# Side-chain substitutions in a minibinder against a RelE-family toxin

The target site on this bacterial RelE-family toxin, part of a toxin-antitoxin system, combines nonpolar side chains with both basic and acidic ones. A binder has to fit this mixed surface while offsetting the cost of displacing water from any charged groups it covers.

Target sequence: MAPSAILFPLRPSSPKTLPVYKTKPFTRFAKKARIADADLWRAAQQVNQGLMDADLGGGVIKQRIARAGEGKSGGSRTIILFRKNNRAVYVYGFEKKDLANIKPDELEAFRELAEVILGYTSAEIAKRVKDGALFEVEEPEE

Starting design: MTFEELVKELEELAKEKTDDEENKKKLKKIKETVEKLKEVNKKEFKDDDDLIKMDKLLLKLAFTLVKLEKKNYGKPDLFYKVIDYFFTNN

In silico complex, binder last:
């Protein structure tokens, strides 16, 4: 008889952390902008808690990410494709000096992309990570 | 899909005829953007700035394709082909 199955409480609920990814083009942007994965990770978790700079609808979030060594006012802007308790995917970034609002046709395209990417199964995500189309944003060490 | 295959499909789309002035502008923009993309692609060695320029051009193509009505040109999946190339091959 397996006493652990009878005598111990069910294991606690899994941590409520959101899987976070970035696309290959976003990875190039983040490298040039010197944005660390730790900052990307934390911002995505804040979005999952409802702390969004701008919710553009259709799963498209515009979020400011502070660059390493800079304060909040100097950060980069990012587009995150997001579904609560499912996943976040960083797909686009731009600097404050390139300050154009997202145009309606750009937003429509990001919404189309959100429909596809946020609809992927876990297996489909894993394939894209294996193939180098997506990169996992690692949770920072505590 | 290869760059050449993607360009061939985009060039075929850009040849479509329409009475819609907005779609004429979009098809012209696609043609012009593809020409710029081909110019960057010709470089034997591409630095990070070249790759970022290609990223921006591919995204501009995707934005323009969304504005074309999908049913009008018989190429409803070309947006997704551009996006897939954008994520995987650049």
């Amino acid at each position: 008889m397996a006493p652990s199955a009878i005598l111990f409480p069910l294991r606690p609920s899994s941590p409520k952390t959101l899987p976070v990814y970035k696309t290959k083009p976003f990875t190039r942007f983040a490298k040039k902008a010197r944005i660390a994965d730790a900052d990307l990770w934390r911002a995505a978790q804040q979005v999952n808690q409802g702390l969004m700079d701008a919710d553009l609808g259709g799963g498209v979030i515009k979020q400011r990410i502070a660059r390493a060594g800079e304060g909040k006012s100097g950060g980069s802007r990012t587009i995150i494709l997001f579904r609560k308790n499912n996943r976040a995917v960083y797909v686009y970034g731009f600097e404050k000096k390139d300050l154009a609002n997202i145009k309606p046709d750009e937003l429509e395209a990001f919404r189309e992309l959100a429909e596809v990417i946020l609809g992927y199964t876990s297996a489909e995500i894993a394939k894209r990570v294996k193939d180098g189309a997506l990169f996992e944003v690692e949770e920072p060490e505590e | 899909m290869t760059f050449e295959e993607l360009v061939k499909e985009l060039e075929e789309l850009a040849k479509e005829k329409t009475d819609d002035e907005e779609n004429k502008k979009k098809l012209k923009k696609i043609k012009e953007t593809v020409e710029k993309l081909k110019e960057v692609n010709k470089k034997e060695f591409k630095d990070d700035d070249d790759l970022i320029k290609m990223d921006k051009l591919l995204l501009k193509l995707a934005f323009t394709l969304v504005k074309l009505e999908k049913k009008n040109y018989g190429k409803p999946d070309l947006f997704y082909k551009v996006i897939d190339y954008f994520f995987t091959n650049n």

The binder has 90 residues and meets the toxin mainly through helices 3 and 4. Each mutant is built on the current lead, initially the starting design, and compared with it. All structures and binding effects here, however plausible, are computed rather than measured.

(1) D48Y leaves the modelled interaction essentially unchanged. On binder helix 3, D48 only grazes target K31, whereas the tyrosine lies against both R28 and K31 of the target. The added packing brings no evident benefit, perhaps because it costs a negative charge near basic residues, and D48 is retained.

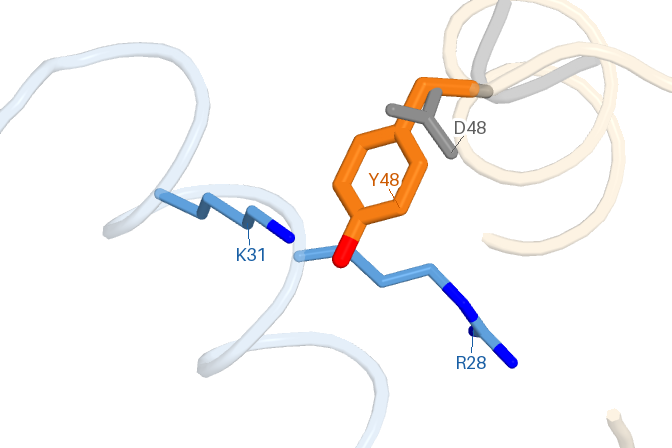
Binder substitution D48Y, with the old side chain in gray, the new one in orange and target R28 and K31 in blue. These views use one predicted model apiece and draw its polar contacts as dashes; the text counts only contacts that most of the models share.

(2) F63R ranks lower than the current lead and is dropped. The helix 3 phenylalanine rests on target E106, A109 and F110. Arginine instead contacts target D105 and forms a salt bridge with E106, while binder K67 loses its bridge to D105. The new ion pair apparently cannot repay these losses, which include the nonpolar contacts with A109 and F110.

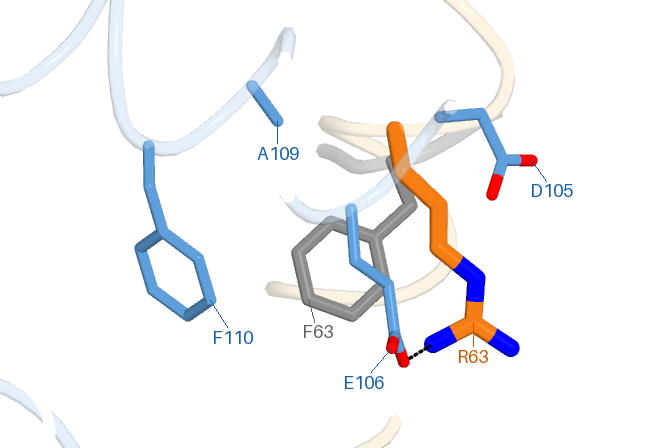
F63R with target D105, E106, A109 and F110.

(3) With L51I, the modelled interaction gets weaker, so leucine stays. Both isomers pack against target R28 from helix 3, and the contacts do not explain the difference. Isoleucine branches closer to the backbone, which may suit this helical position less well.

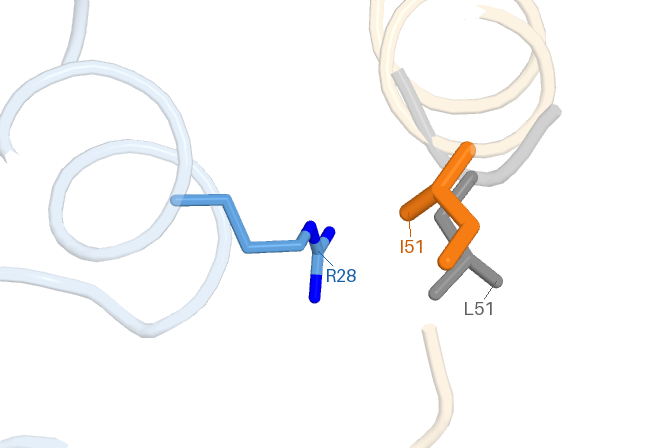
L51I beside target R28.

(4) K67M ranks higher and becomes the current lead. The helix 3 lysine lies against target D105 and forms a salt bridge with it. Methionine keeps the packing without the charge, and binder I52 gains contact with target R28. The bridge may be worth little here, since an ion pair often barely repays the cost of desolvating its partners.

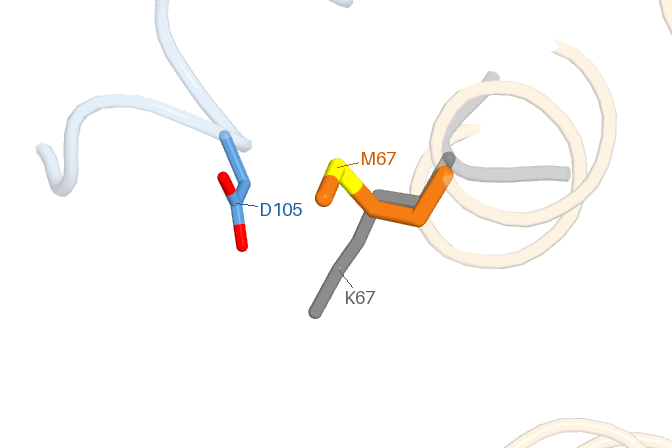
K67M beside target D105.

(5) D55I makes the modelled interaction much weaker and is not kept. In the current lead, D55 on helix 3 sits against target P25 and forms a salt bridge with target R28. Isoleucine cannot supply that charge pairing, a plausible cause of the drop. The mutant cannot be placed reliably on the toxin, however, so its own contacts are unknown.

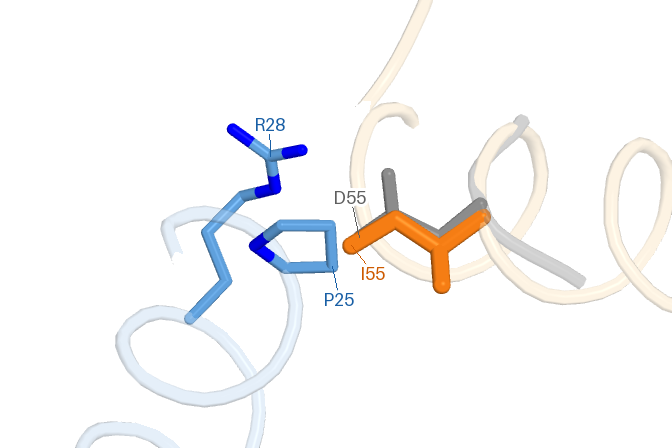
D55I laid onto the earlier design's pose, with target P25 and R28.

(6) The I83K mutant ranks lower, and the current lead stands. Lysine still reaches target L113 from helix 4, as isoleucine does, but binder Y80 loses its packing against target V116. A charged group is probably a poor match for this nonpolar stretch of target helix.

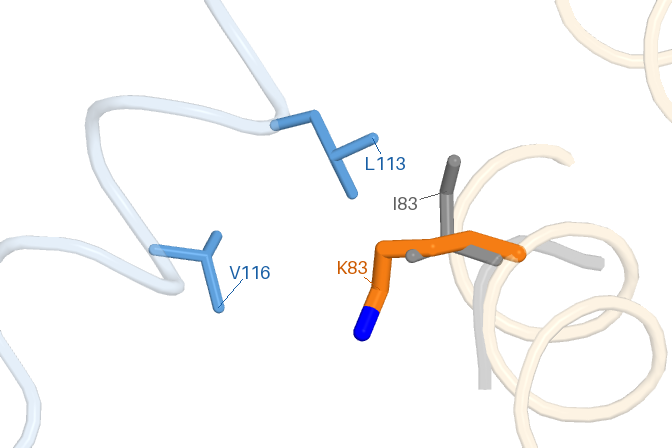
I83K with target L113 and V116.

(7) F63M ranks about level with the current lead. Methionine preserves the ring's contacts with target E106, A109 and F110, and binder V66 picks up target E112. Set beside the arginine mutant, this suggests that hydrophobic bulk matters more here than aromaticity. With no clear gain, F63 stays.

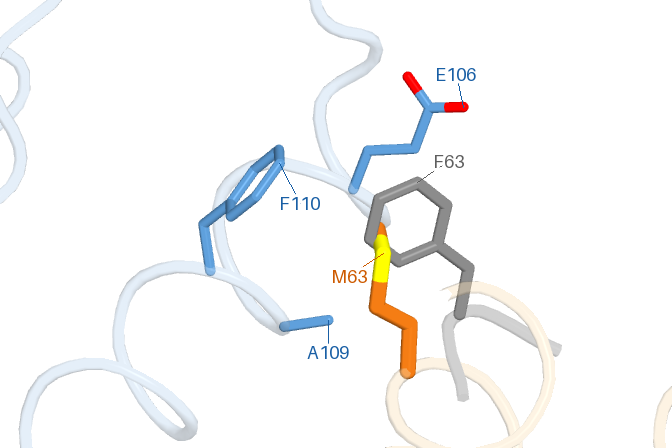
F63M with target E106, A109 and F110.

(8) D55N weakens the modelled interaction and is set aside. Asparagine is close to aspartate in shape and still touches target P25, but the salt bridge to target R28 disappears. Binder D48 switches its own bridge from target K31 to R28, and binder V66 replaces F79 against target E112. These shifts do not appear to compensate for the missing charge at position 55.

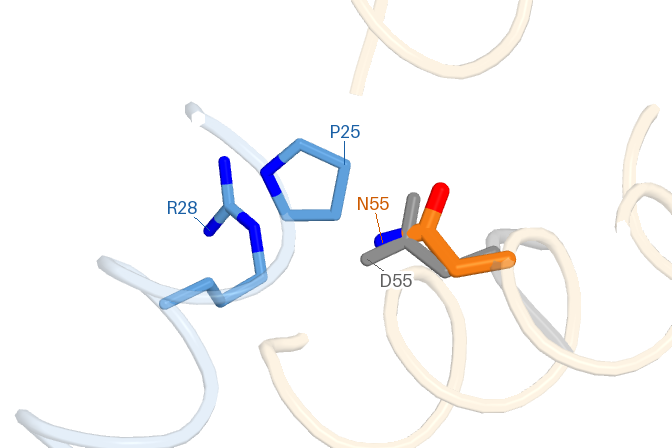
D55N with target P25 and R28.

(9) T88G makes no appreciable difference to the ranking, and threonine remains. In the current lead, this residue near the end of helix 4 only brushes target K24 and A133. Glycine keeps a marginal contact with A133, while binder V66 gains target E112. The threonine side chain seems to contribute little.

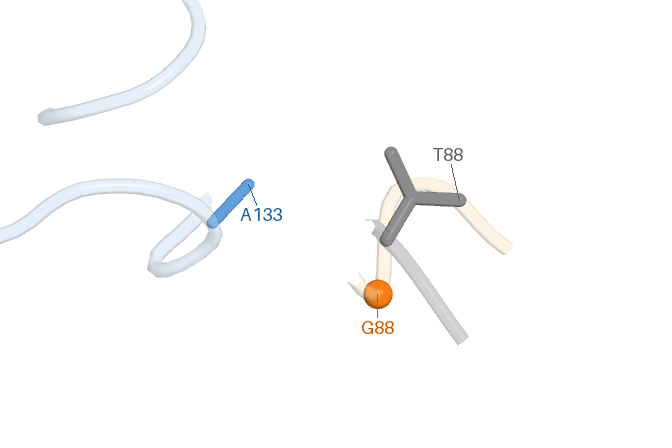
T88G beside target A133.

(10) With F87L, the modelled interaction gets stronger, and the current lead now carries K67M+F87L. The helix 4 phenylalanine contacts target T23, P25, L113 and I117, whereas leucine in this mutant retains only T23. The contacts therefore do not account for the gain, though a smaller hydrophobic side chain may fit with less strain.

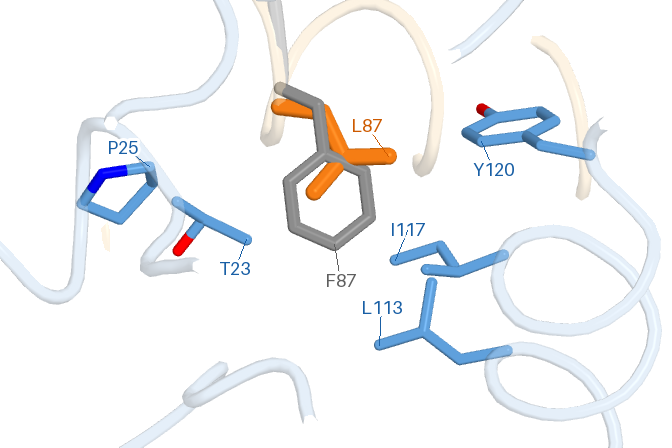
F87L with target T23, P25, L113, I117 and Y120.

(11) F63N ranks lower and is not carried forward. Asparagine maintains contact with target E106 and A109 but no longer reaches F110. Arginine also loses F110, while the tolerated methionine keeps it, which supports a role for nonpolar packing against that target ring.

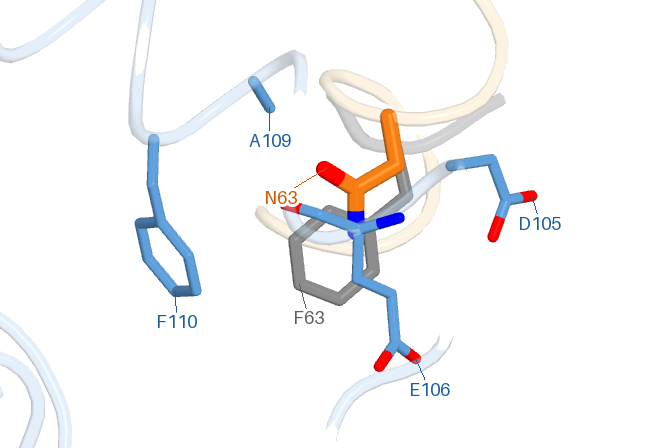
F63N with target D105, E106, A109 and F110.

(12) The F63P mutant ranks far lower, leaving the current lead in place. Proline touches target D105, E106 and A109 but misses F110, and binder M67 loses contact with target E108. Proline also lacks the backbone amide hydrogen used in helical hydrogen bonding, so distortion of helix 3 may explain why it fares worse than asparagine or arginine.

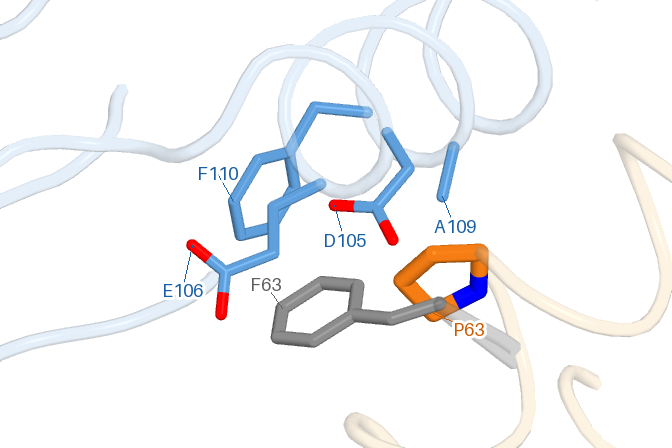
F63P with target D105, E106, A109 and F110.

(13) After N89Q, the modelled interaction is about as strong as before. Neither amide makes a persistent contact with the toxin from this position on helix 4, so the extra methylene group presumably has little to act on. N89 is retained.

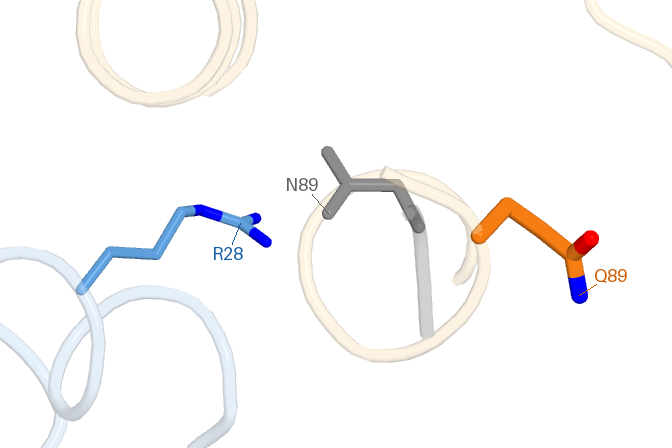
N89Q shown with target R28.

(14) F86K greatly weakens the modelled interaction and is discarded. The helix 4 phenylalanine packs against target P25, whereas lysine only skims target P25 and V91. The salt bridge from binder D55 to target R28 is lost, as are the contacts of binder I52 with target K32 and binder L87 with target T23. In exchange, binder D49 packs against target K32, and binder K56 meets target Y92 and pairs with E95. Such widespread changes suggest that the ring helps seat both binder helices.

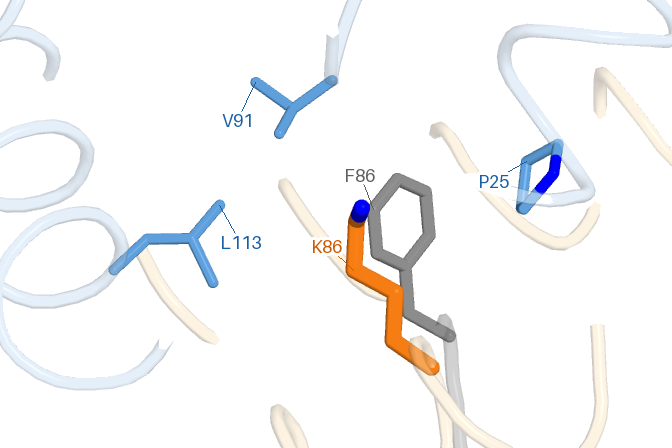
F86K with target P25, V91 and L113.

(15) F79R ranks much lower, so phenylalanine is kept. On helix 4, the ring covers target A109 and E112. Arginine trades this packing for a salt bridge to E112, and binder Y80 loses its hydrogen bond to the same glutamate. As at position 63, a complementary charge seems a poor replacement for nonpolar packing, and here it may also compete with a neighbor.

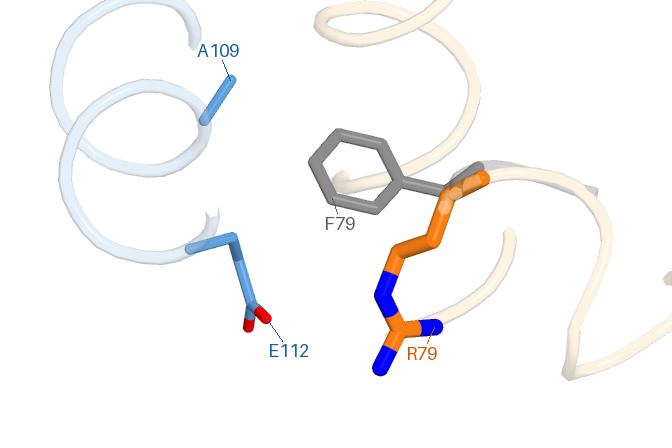
F79R with target A109 and E112.

(16) With D55Y, the modelled interaction gets far weaker, and aspartate stays. Tyrosine contacts target P25 and R28, replacing the salt bridge to R28 with a hydrogen bond. Binder I52 and M67 lose their respective contacts with target K32 and E108. Together with the isoleucine and asparagine mutants, this suggests that losing the charge is costly and that a bulkier, less polar replacement adds to the cost.

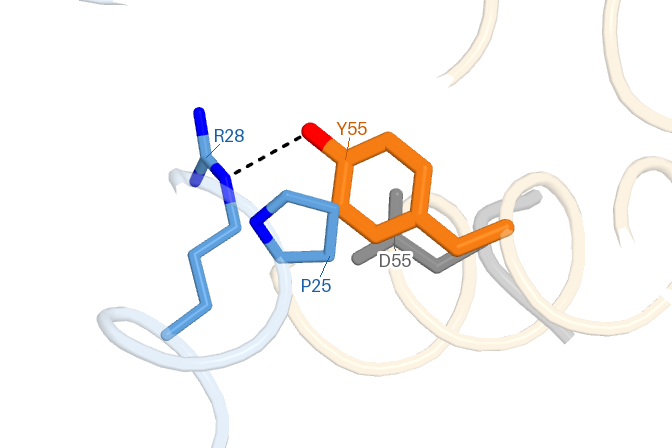
D55Y with target P25 and R28.

(17) L59M ranks higher and joins the current lead. Like leucine, methionine packs against target Y92 and F110 from helix 3. Elsewhere, binder K56 gains contact with target E95, and binder L87 with target L113. The flexible thioether side chain may adapt better to the aromatic rings and let neighboring residues settle against the toxin.

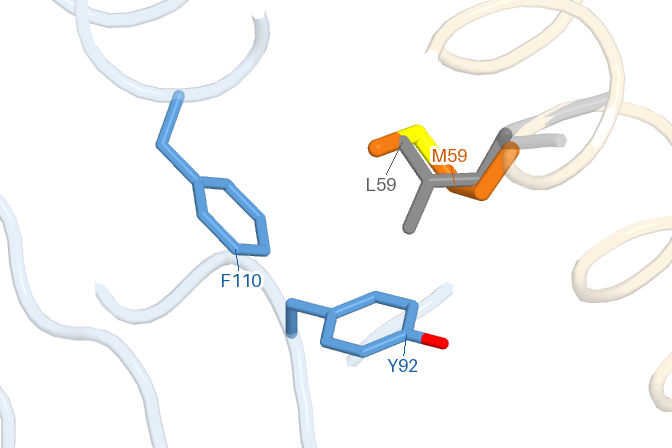
L59M with target Y92 and F110.

The best design of the series carries L59M+K67M+F87L. It ranks far higher than the starting design, and its interface is predicted with confidence.

Final design: MTFEELVKELEELAKEKTDDEENKKKLKKIKETVEKLKEVNKKEFKDDDDLIKMDKLLMKLAFTLVMLEKKNYGKPDLFYKVIDYFLTNN

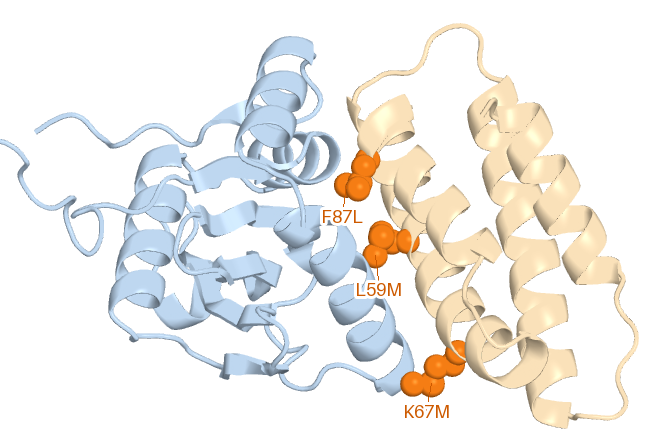
The final complex, with the target in pale blue, the binder in pale orange and the side chains that differ from the start as orange spheres.

For this target, the predictions favor a hydrophobic binding face bordered by selected charges. On binder helix 3, they prefer methionine to leucine at position 59, against target Y92 and F110. Position 63 calls for a nonpolar side chain that reaches target F110, either phenylalanine or methionine. On binder helix 4, they favor F79 against target A109 and E112, I83 against target L113, and F86 against target P25. Shape matters too: leucine outranks isoleucine at position 51 and phenylalanine at position 87, where in the final design it contacts target T23, L113 and I117.

Among the polar contacts, the best supported is binder D55 with target R28, since every replacement tried ranks lower. The final model also pairs binder D48 and D49 with target K31 and K32, and binder K26, K56 and K70 with acidic target residues, although the value of these bridges is not established. At binder position 67, uncharged methionine is preferred to lysine despite the nearby target D105.

The predictions argue against removing the charge at binder position 55, placing proline or a short polar residue at 63, and exchanging the hydrophobic residues at 63, 79, 83 or 86 for basic ones, even where a new salt bridge can form.